Designing a minibinder for a bacterial DUF4160 protein

The target is a bacterial DUF4160 domain-containing protein.

Target sequence: MPTLRIDGYKFRFYSSDQLEPQHVHVLRDKNVAKIWLRPVSVQYNRGYRSEELNAILRLTRENQAVLLEAWYGYFSK

Starting minibinder: MNIYELVVDKLFDHYGISESARRAAAAEIMREVNAALANGDSKEDIFIIISMGFRKFFMLNGLKPPSDEEAWNLLEKYYKEFEKLQ

This is the structural model for those sequences.
Amino acid sequence: MPTLRIDGYKFRFYSSDQLEPQHVHVLRDKNVAKIWLRPVSVQYNRGYRSEELNAILRLTRENQAVLLEAWYGYFSK
Amino acid sequence: MNIYELVVDKLFDHYGISESARRAAAAEIMREVNAALANGDSKEDIFIIISMGFRKFFMLNGLKPPSDEEAWNLLEKYYKEFEKLQ
Repeated sequence: MPTLRIDGYKFRFYSSDQLEPQHVHVLRDKNVAKIWLRPVSVQYNRGYRSEELNAILRLTRENQAVLLEAWYGYFSK
Repeated sequence: MNIYELVVDKLFDHYGISESARRAAAAEIMREVNAALANGDSKEDIFIIISMGFRKFFMLNGLKPPSDEEAWNLLEKYYKEFEKLQ
């Protein structure tokens, strides 16, 4: 499972298929957010406070191209 | 049988999925879980693996999957229950 580490966050793509739109999970400590990539938006948030979640969204938007490239590179094979 | 296998079975039971109907999906989920355990991945990583495998099962069978929040809440509940028995 491809993993990118950005600013202390783990951006990770889990299994499997393309039954859902492009997305990434963002993990730190015990917190998890599932974030769509087209467009960038939160699907669900487990434990992040609003201020940190907004920072994660900004970080995701800033790295959207790299994250999408990683998604297509992983699932197109 | 590790704790995650018990949790996966309990989750399928919760949704009334028979042992024969779940067999292939449960095996696929546990293959990924065991790989994640060998890699030292966190409980949160493994919960995501299980949740995504369940969503795939429901969608492939024409069923509406539970919300991600519902799935996570059940995973936490069952993990906690089985953790006490260990």

All structures and binding outcomes here are computational estimates, and none has been measured.

The first step substitutes M59F in binder helix 3 and W72E in helix 4, and the predicted effect is strongly negative. Phe59 rests on the target's Leu19, as methionine did. Trp72 lay against target Val32 and Arg46, whereas Glu72 forms a salt bridge with Arg46 and meets Tyr44 but leaves Val32. The charge pair may not repay the lost nonpolar surface, though Phe59 could also contribute.

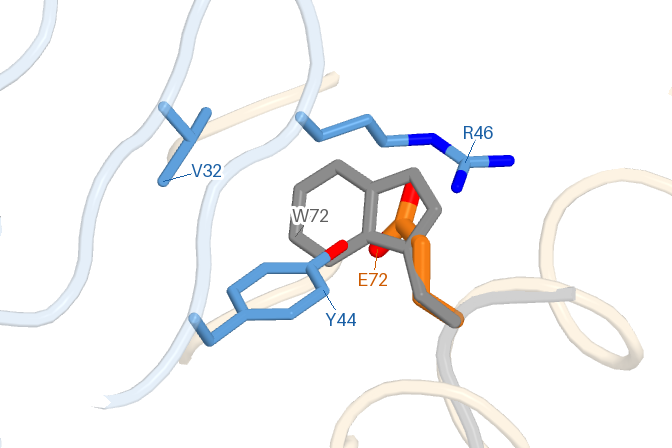
W72E beside target Val32, Tyr44 and Arg46, with the old side chain gray, the new one orange and target residues blue. Only one of the repeated predictions is pictured each time, with dashes for its possible hydrogen bonds; the discussion ignores those that don't recur across predictions.

I49F and R55W, both in helix 3, make a far poorer predicted binder than the parent, the best design so far. Ile49 packed against target Met1 and Tyr14, and Arg55 paired with target Glu20. The variant cannot be placed reliably, so added bulk and lost charge are only suspected causes.

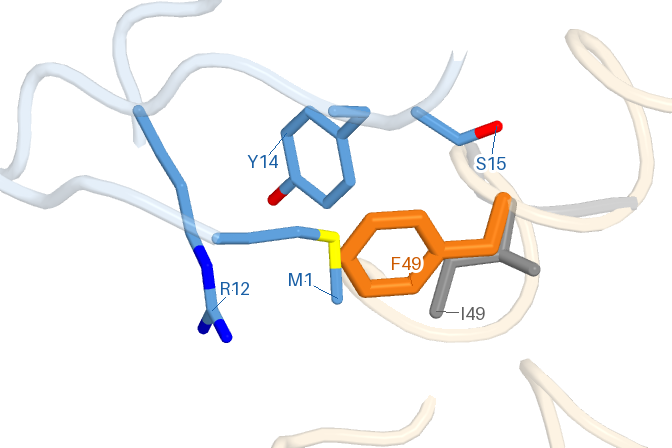
I49F, laid onto the parent's pose, near target Met1, Arg12, Tyr14 and Ser15.

With D68G and N73K in helix 4, the modelled interaction gets weaker. Asp68 held the target's Lys34 by a salt bridge, Gln43 by a hydrogen bond and Tyr44 by packing, while glycine only grazes Tyr44. Lys73 gives up asparagine's hydrogen bond to target Arg46, and its positive charge probably suits that neighbour poorly.

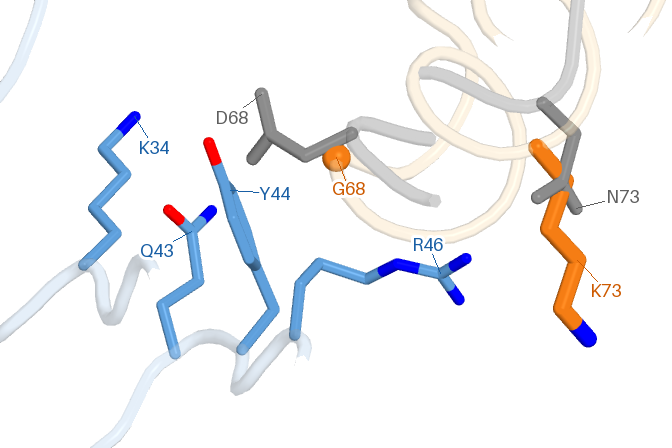
D68G and N73K with target Lys34, Gln43, Tyr44 and Arg46.

E44K and D45H in helix 3 are predicted to destabilize the complex severely. Glu44 lay against target Lys30 and Val32, and Asp45 formed salt bridges with Lys10 and Arg12 and a hydrogen bond with Tyr14. No dependable pose emerges, plausibly because two acids are removed opposite a basic surface.

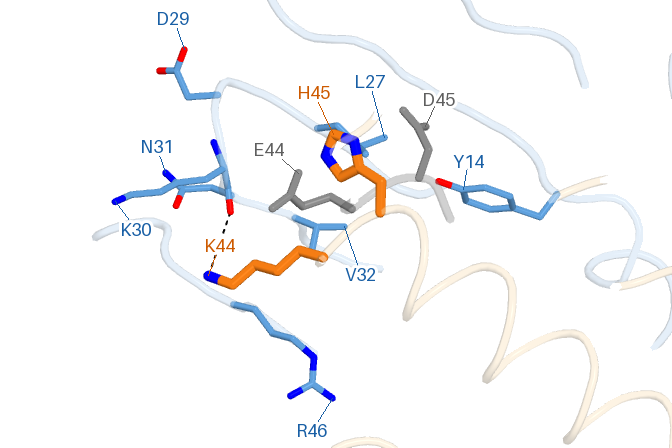
D45H and E44K near target Tyr14, Leu27, Lys30, Val32 and Arg46.

The predicted effect of M52P and L60W in helix 3 is negative. Met52 only brushed the target around Glu20 and His25, and Pro52 packs on Tyr14. Trp60 loses leucine's contact with target Leu19, and binder Asp45 loses its hydrogen bond to Tyr14. Proline, lacking a backbone NH, may also strain the helix.

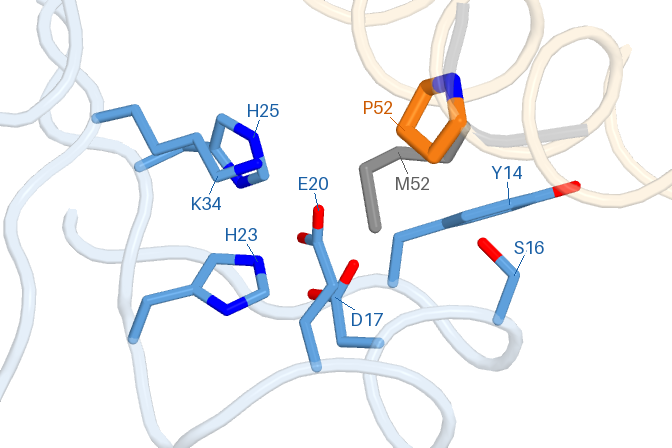
M52P among target Tyr14, Asp17, Glu20, His23, His25 and Lys34.

Combining I49H in helix 3 with D68E in helix 4 weakens the modelled interaction. His49 keeps target Tyr14 but not Met1. Glu68 retains the salt bridge to target Lys34, yet loses the Gln43 hydrogen bond and sits near Glu20, where like charges may repel.

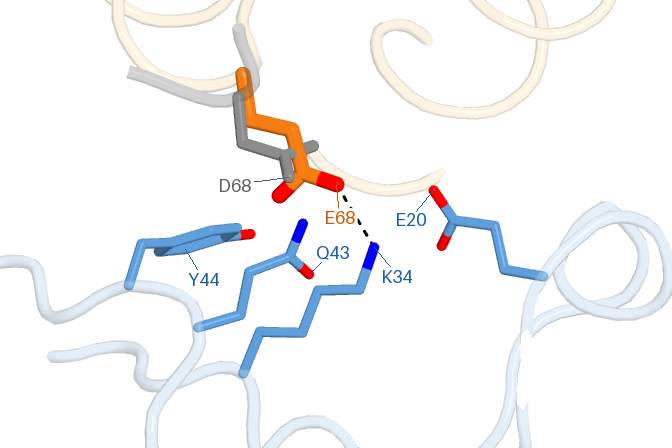
D68E with target Glu20, Lys34, Gln43 and Tyr44.

I49T in helix 3 and W72Y in helix 4 give a poorer predicted binder. Thr49 scarcely reaches the target's Tyr14, and Tyr72 keeps Arg46 but loses Val32. Both side chains are smaller and more polar than before, so reduced nonpolar packing is a likely cause.

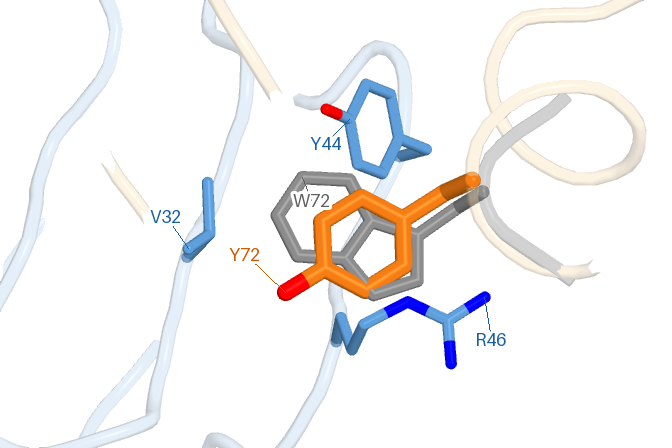
W72Y beside target Val32, Tyr44 and Arg46.

For E32N in helix 2 with E76W in helix 4, the predicted effect is strongly negative. Glu32 hydrogen-bonded to target Ser15, and Glu76 formed a salt bridge with Arg46. Both acids are gone, and the variant's placement is too uncertain to show which matters more.

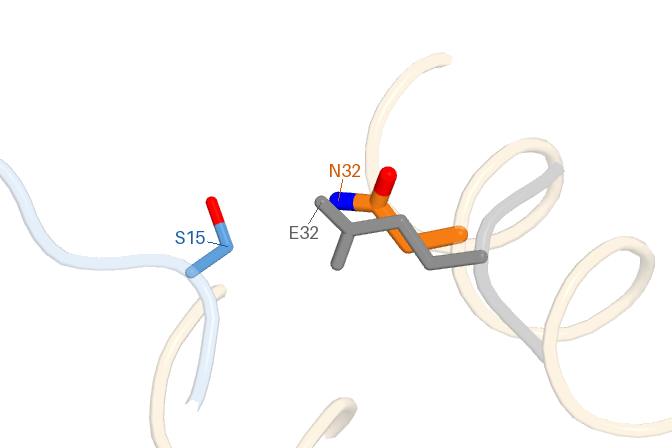
E32N near target Ser15.

A71L in helix 4 is predicted to stabilize the complex, and it is carried forward. Neither alanine nor leucine touches the target consistently, and binder Asp68 even loses its hydrogen bond to target Gln43. The contacts do not explain the gain, though leucine might improve packing within the binder.

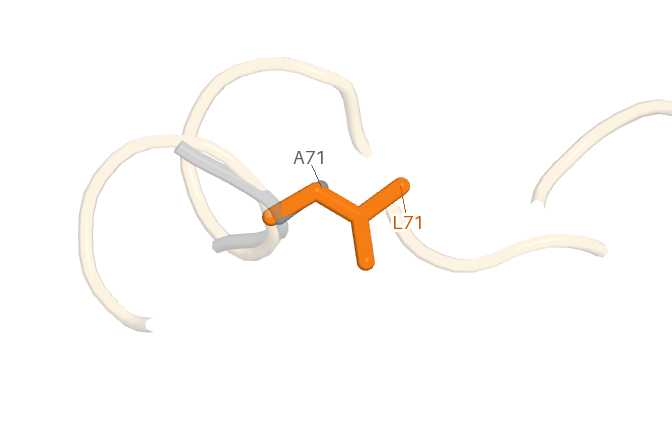
A71L, with no target residue close enough to draw.

With N73D and L75V in helix 4, the modelled interaction gets stronger, and both join the parent. Asp73 turns a hydrogen bond with target Arg46 into a salt bridge, while position 75 makes no lasting target contact either way. Binder Met52 also settles against target Glu20 and His25. The charge pair is an appealing explanation, but it is not tested alone.

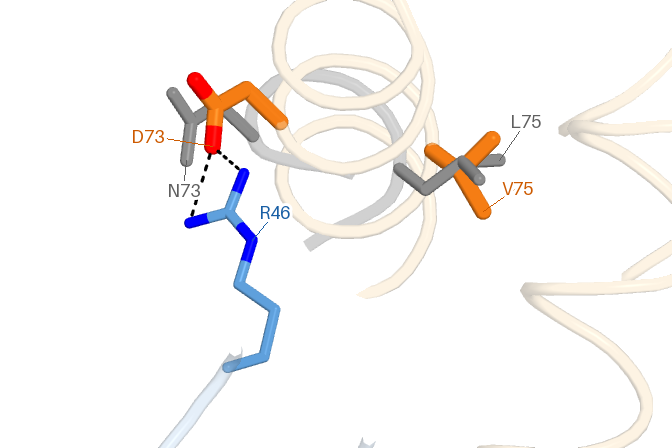
N73D and L75V with target Arg46.

Pairing I49T in helix 3 with W72E in helix 4 has a negative predicted effect. Thr49 only skims target Met1 and Tyr14. Glu72 gains polar bonds to target Tyr44 and Arg46 but abandons Val32, and binder Asp45 loses its salt bridge to Arg12. Again, polar contacts seem a poor exchange for this packing.

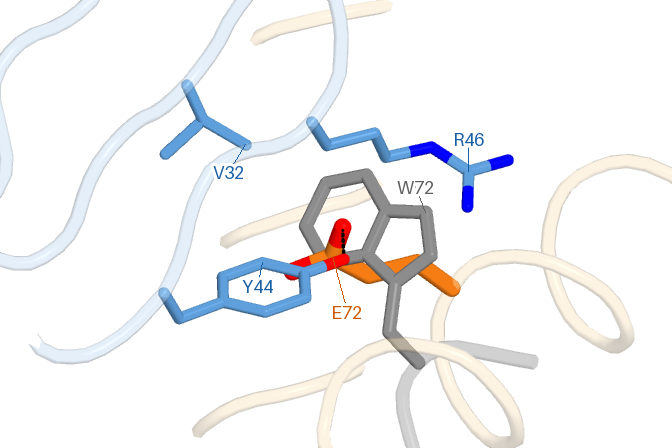
W72E with target Val32, Tyr44 and Arg46.

V8I in helix 1 and M59I in helix 3 leave the modelled interaction essentially unchanged, so the parent stays. Position 8 has no regular target contact. Ile59 keeps methionine's hold on target Leu19 while losing Glu20, which suggests some tolerance here.

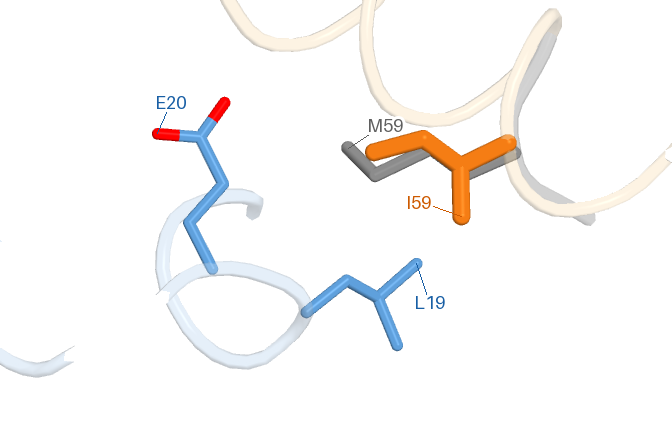
M59I beside target Leu19 and Glu20.

E32D in helix 2 and M52Q in helix 3 are predicted to destabilize the complex. Asp32 preserves the hydrogen bond to target Ser15. Gln52 stays against target His25 and trades packing on Glu20 for a hydrogen bond to Asp17. These modest shifts do not clearly explain the loss.

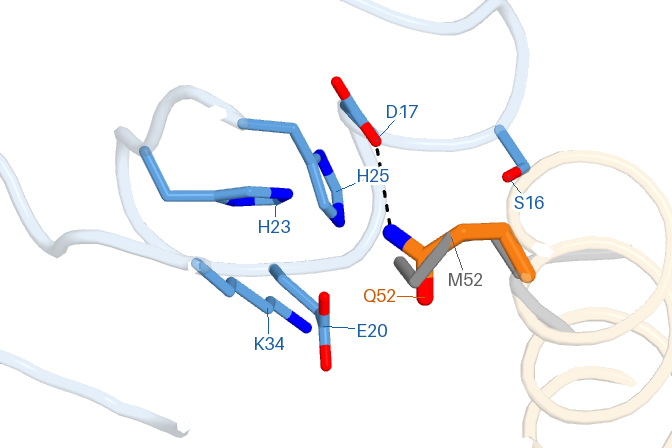
M52Q with target Ser16, Asp17, Glu20, His23, His25 and Lys34.

After R55Q and K56W in helix 3, the modelled interaction is much weaker. Arg55 supplied the salt bridge to target Glu20, and Lys56 lay along Ser16 and Leu19. The variant finds no trustworthy pose, perhaps because it removes two positive charges facing an acidic loop.

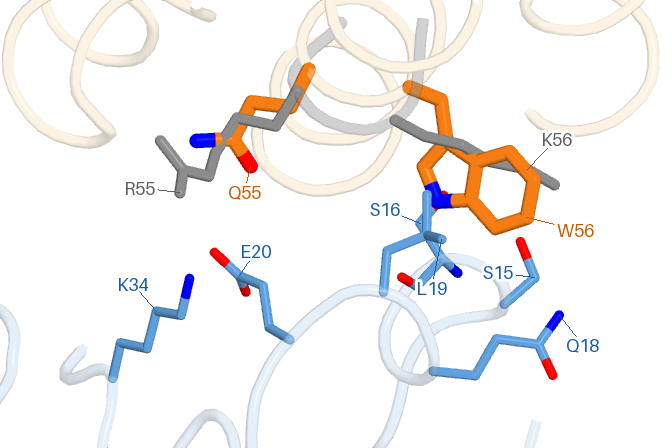
K56W and R55Q near target Ser15, Ser16, Leu19, Glu20 and Lys34.

E32D in helix 2 with D68N in helix 4 yields a far poorer predicted binder. Position 32, which bonded to target Ser15, is shortened, and position 68 loses the charge that paired with target Lys34. That lost salt bridge is a plausible cause, but the pose is too uncertain to confirm it.

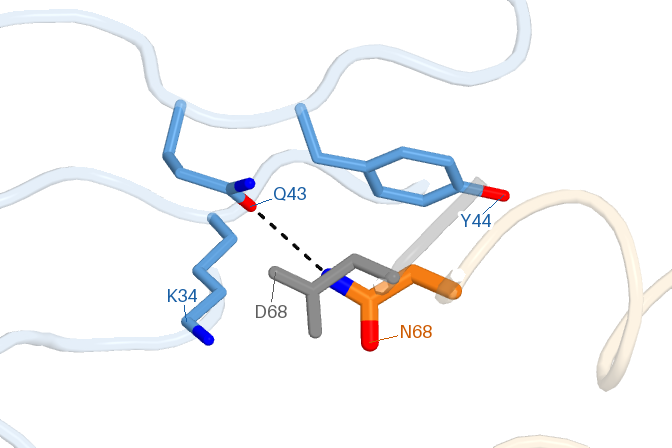
D68N near target Lys34, Gln43 and Tyr44.

The predicted effect of E32D in helix 2 and L60V in helix 3 is negative. Asp32 loses the hydrogen bond to target Ser15, and Val60 hardly reaches Leu19. Every variant carrying E32D has fared worse, which hints that glutamate's length matters, although a second substitution is always present.

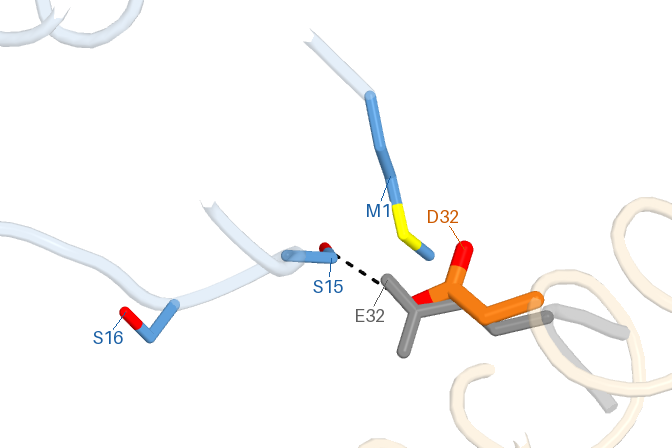
E32D near target Met1, Ser15 and Ser16.

I48M in helix 3 and E69D in helix 4 are predicted to destabilize the complex greatly. Met48 touches the same target residues as isoleucine: Tyr14, His25, Leu27 and Val32. Asp69 swaps packing on target Tyr44 for a salt bridge to Arg46, while binder Asp45 loses its hydrogen bond to Tyr14. Flexible methionine may fit less snugly, but the contacts hardly explain so large a drop.

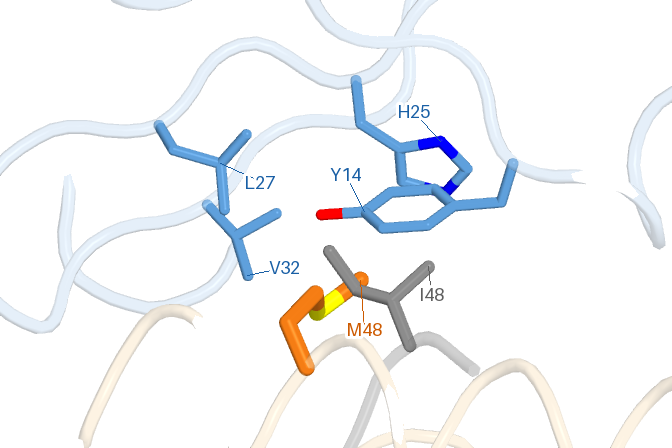
I48M against target Tyr14, His25, Leu27 and Val32.

M52Q and L60E in helix 3 make a better predicted binder, and both are kept. Where methionine packed on target Glu20 and His25, Gln52 keeps His25 and hydrogen-bonds to Asp17, Glu20, His23 and Lys34. An amide both donates and accepts hydrogen bonds, which should suit this polar site. Glu60 largely lets go of target Leu19. Since M52Q fared worse alongside E32D, its value may depend on its partner, and neither substitution earns the credit alone.

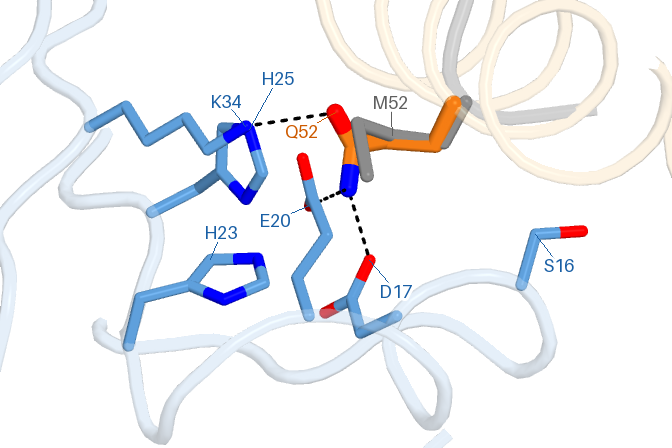
M52Q among target Ser16, Asp17, Glu20, His23, His25 and Lys34.

This design is the best overall, carrying M52Q, L60E, A71L, N73D and L75V, and it is a far better predicted binder than the start, with a confidently modelled interface.

Final sequence: MNIYELVVDKLFDHYGISESARRAAAAEIMREVNAALANGDSKEDIFIIISQGFRKFFMENGLKPPSDEELWDLVEKYYKEFEKLQ

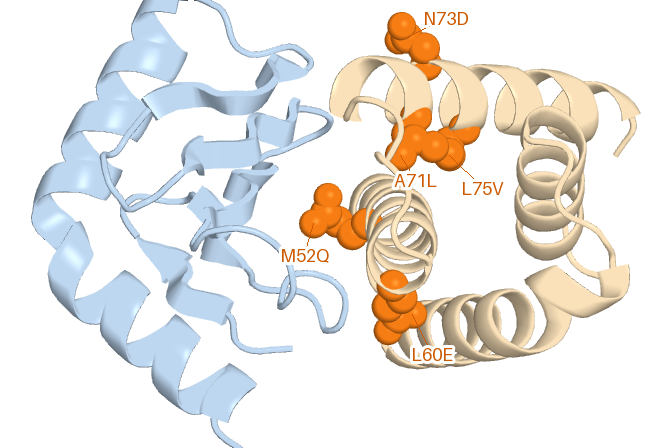
The final complex, with the target pale blue, the binder pale orange and side chains that differ from the start as orange spheres.

The predictions favor a nonpolar centre surrounded by matched charges, though most evidence comes from paired substitutions. The centre uses binder Ile48 against target Tyr14, His25, Leu27 and Val32, Ile49 against Tyr14, and Trp72 across Val32, Tyr44 and Arg46. Acids are favored opposite the target's basic residues: binder Asp41 and Asp45 at the Lys10 and Arg12 patch, Asp68 at Lys34, and Asp73 and Glu76 at Arg46.

Along the target loop from Ser15 to Glu20, the predictions favor binder Glu32 for Ser15, Arg55 for Glu20 and a nonpolar methionine or isoleucine at 59 for Leu19. Gln52, accompanied by Glu60, suits the adjoining polar site, and Leu71 helps without steady target contact. The changes to avoid are removing or reversing the paired charges, altering the length of the acids at 32, 68 and 69, putting proline in helix 3, and replacing the central isoleucines or tryptophan, even in exchange for a new salt bridge.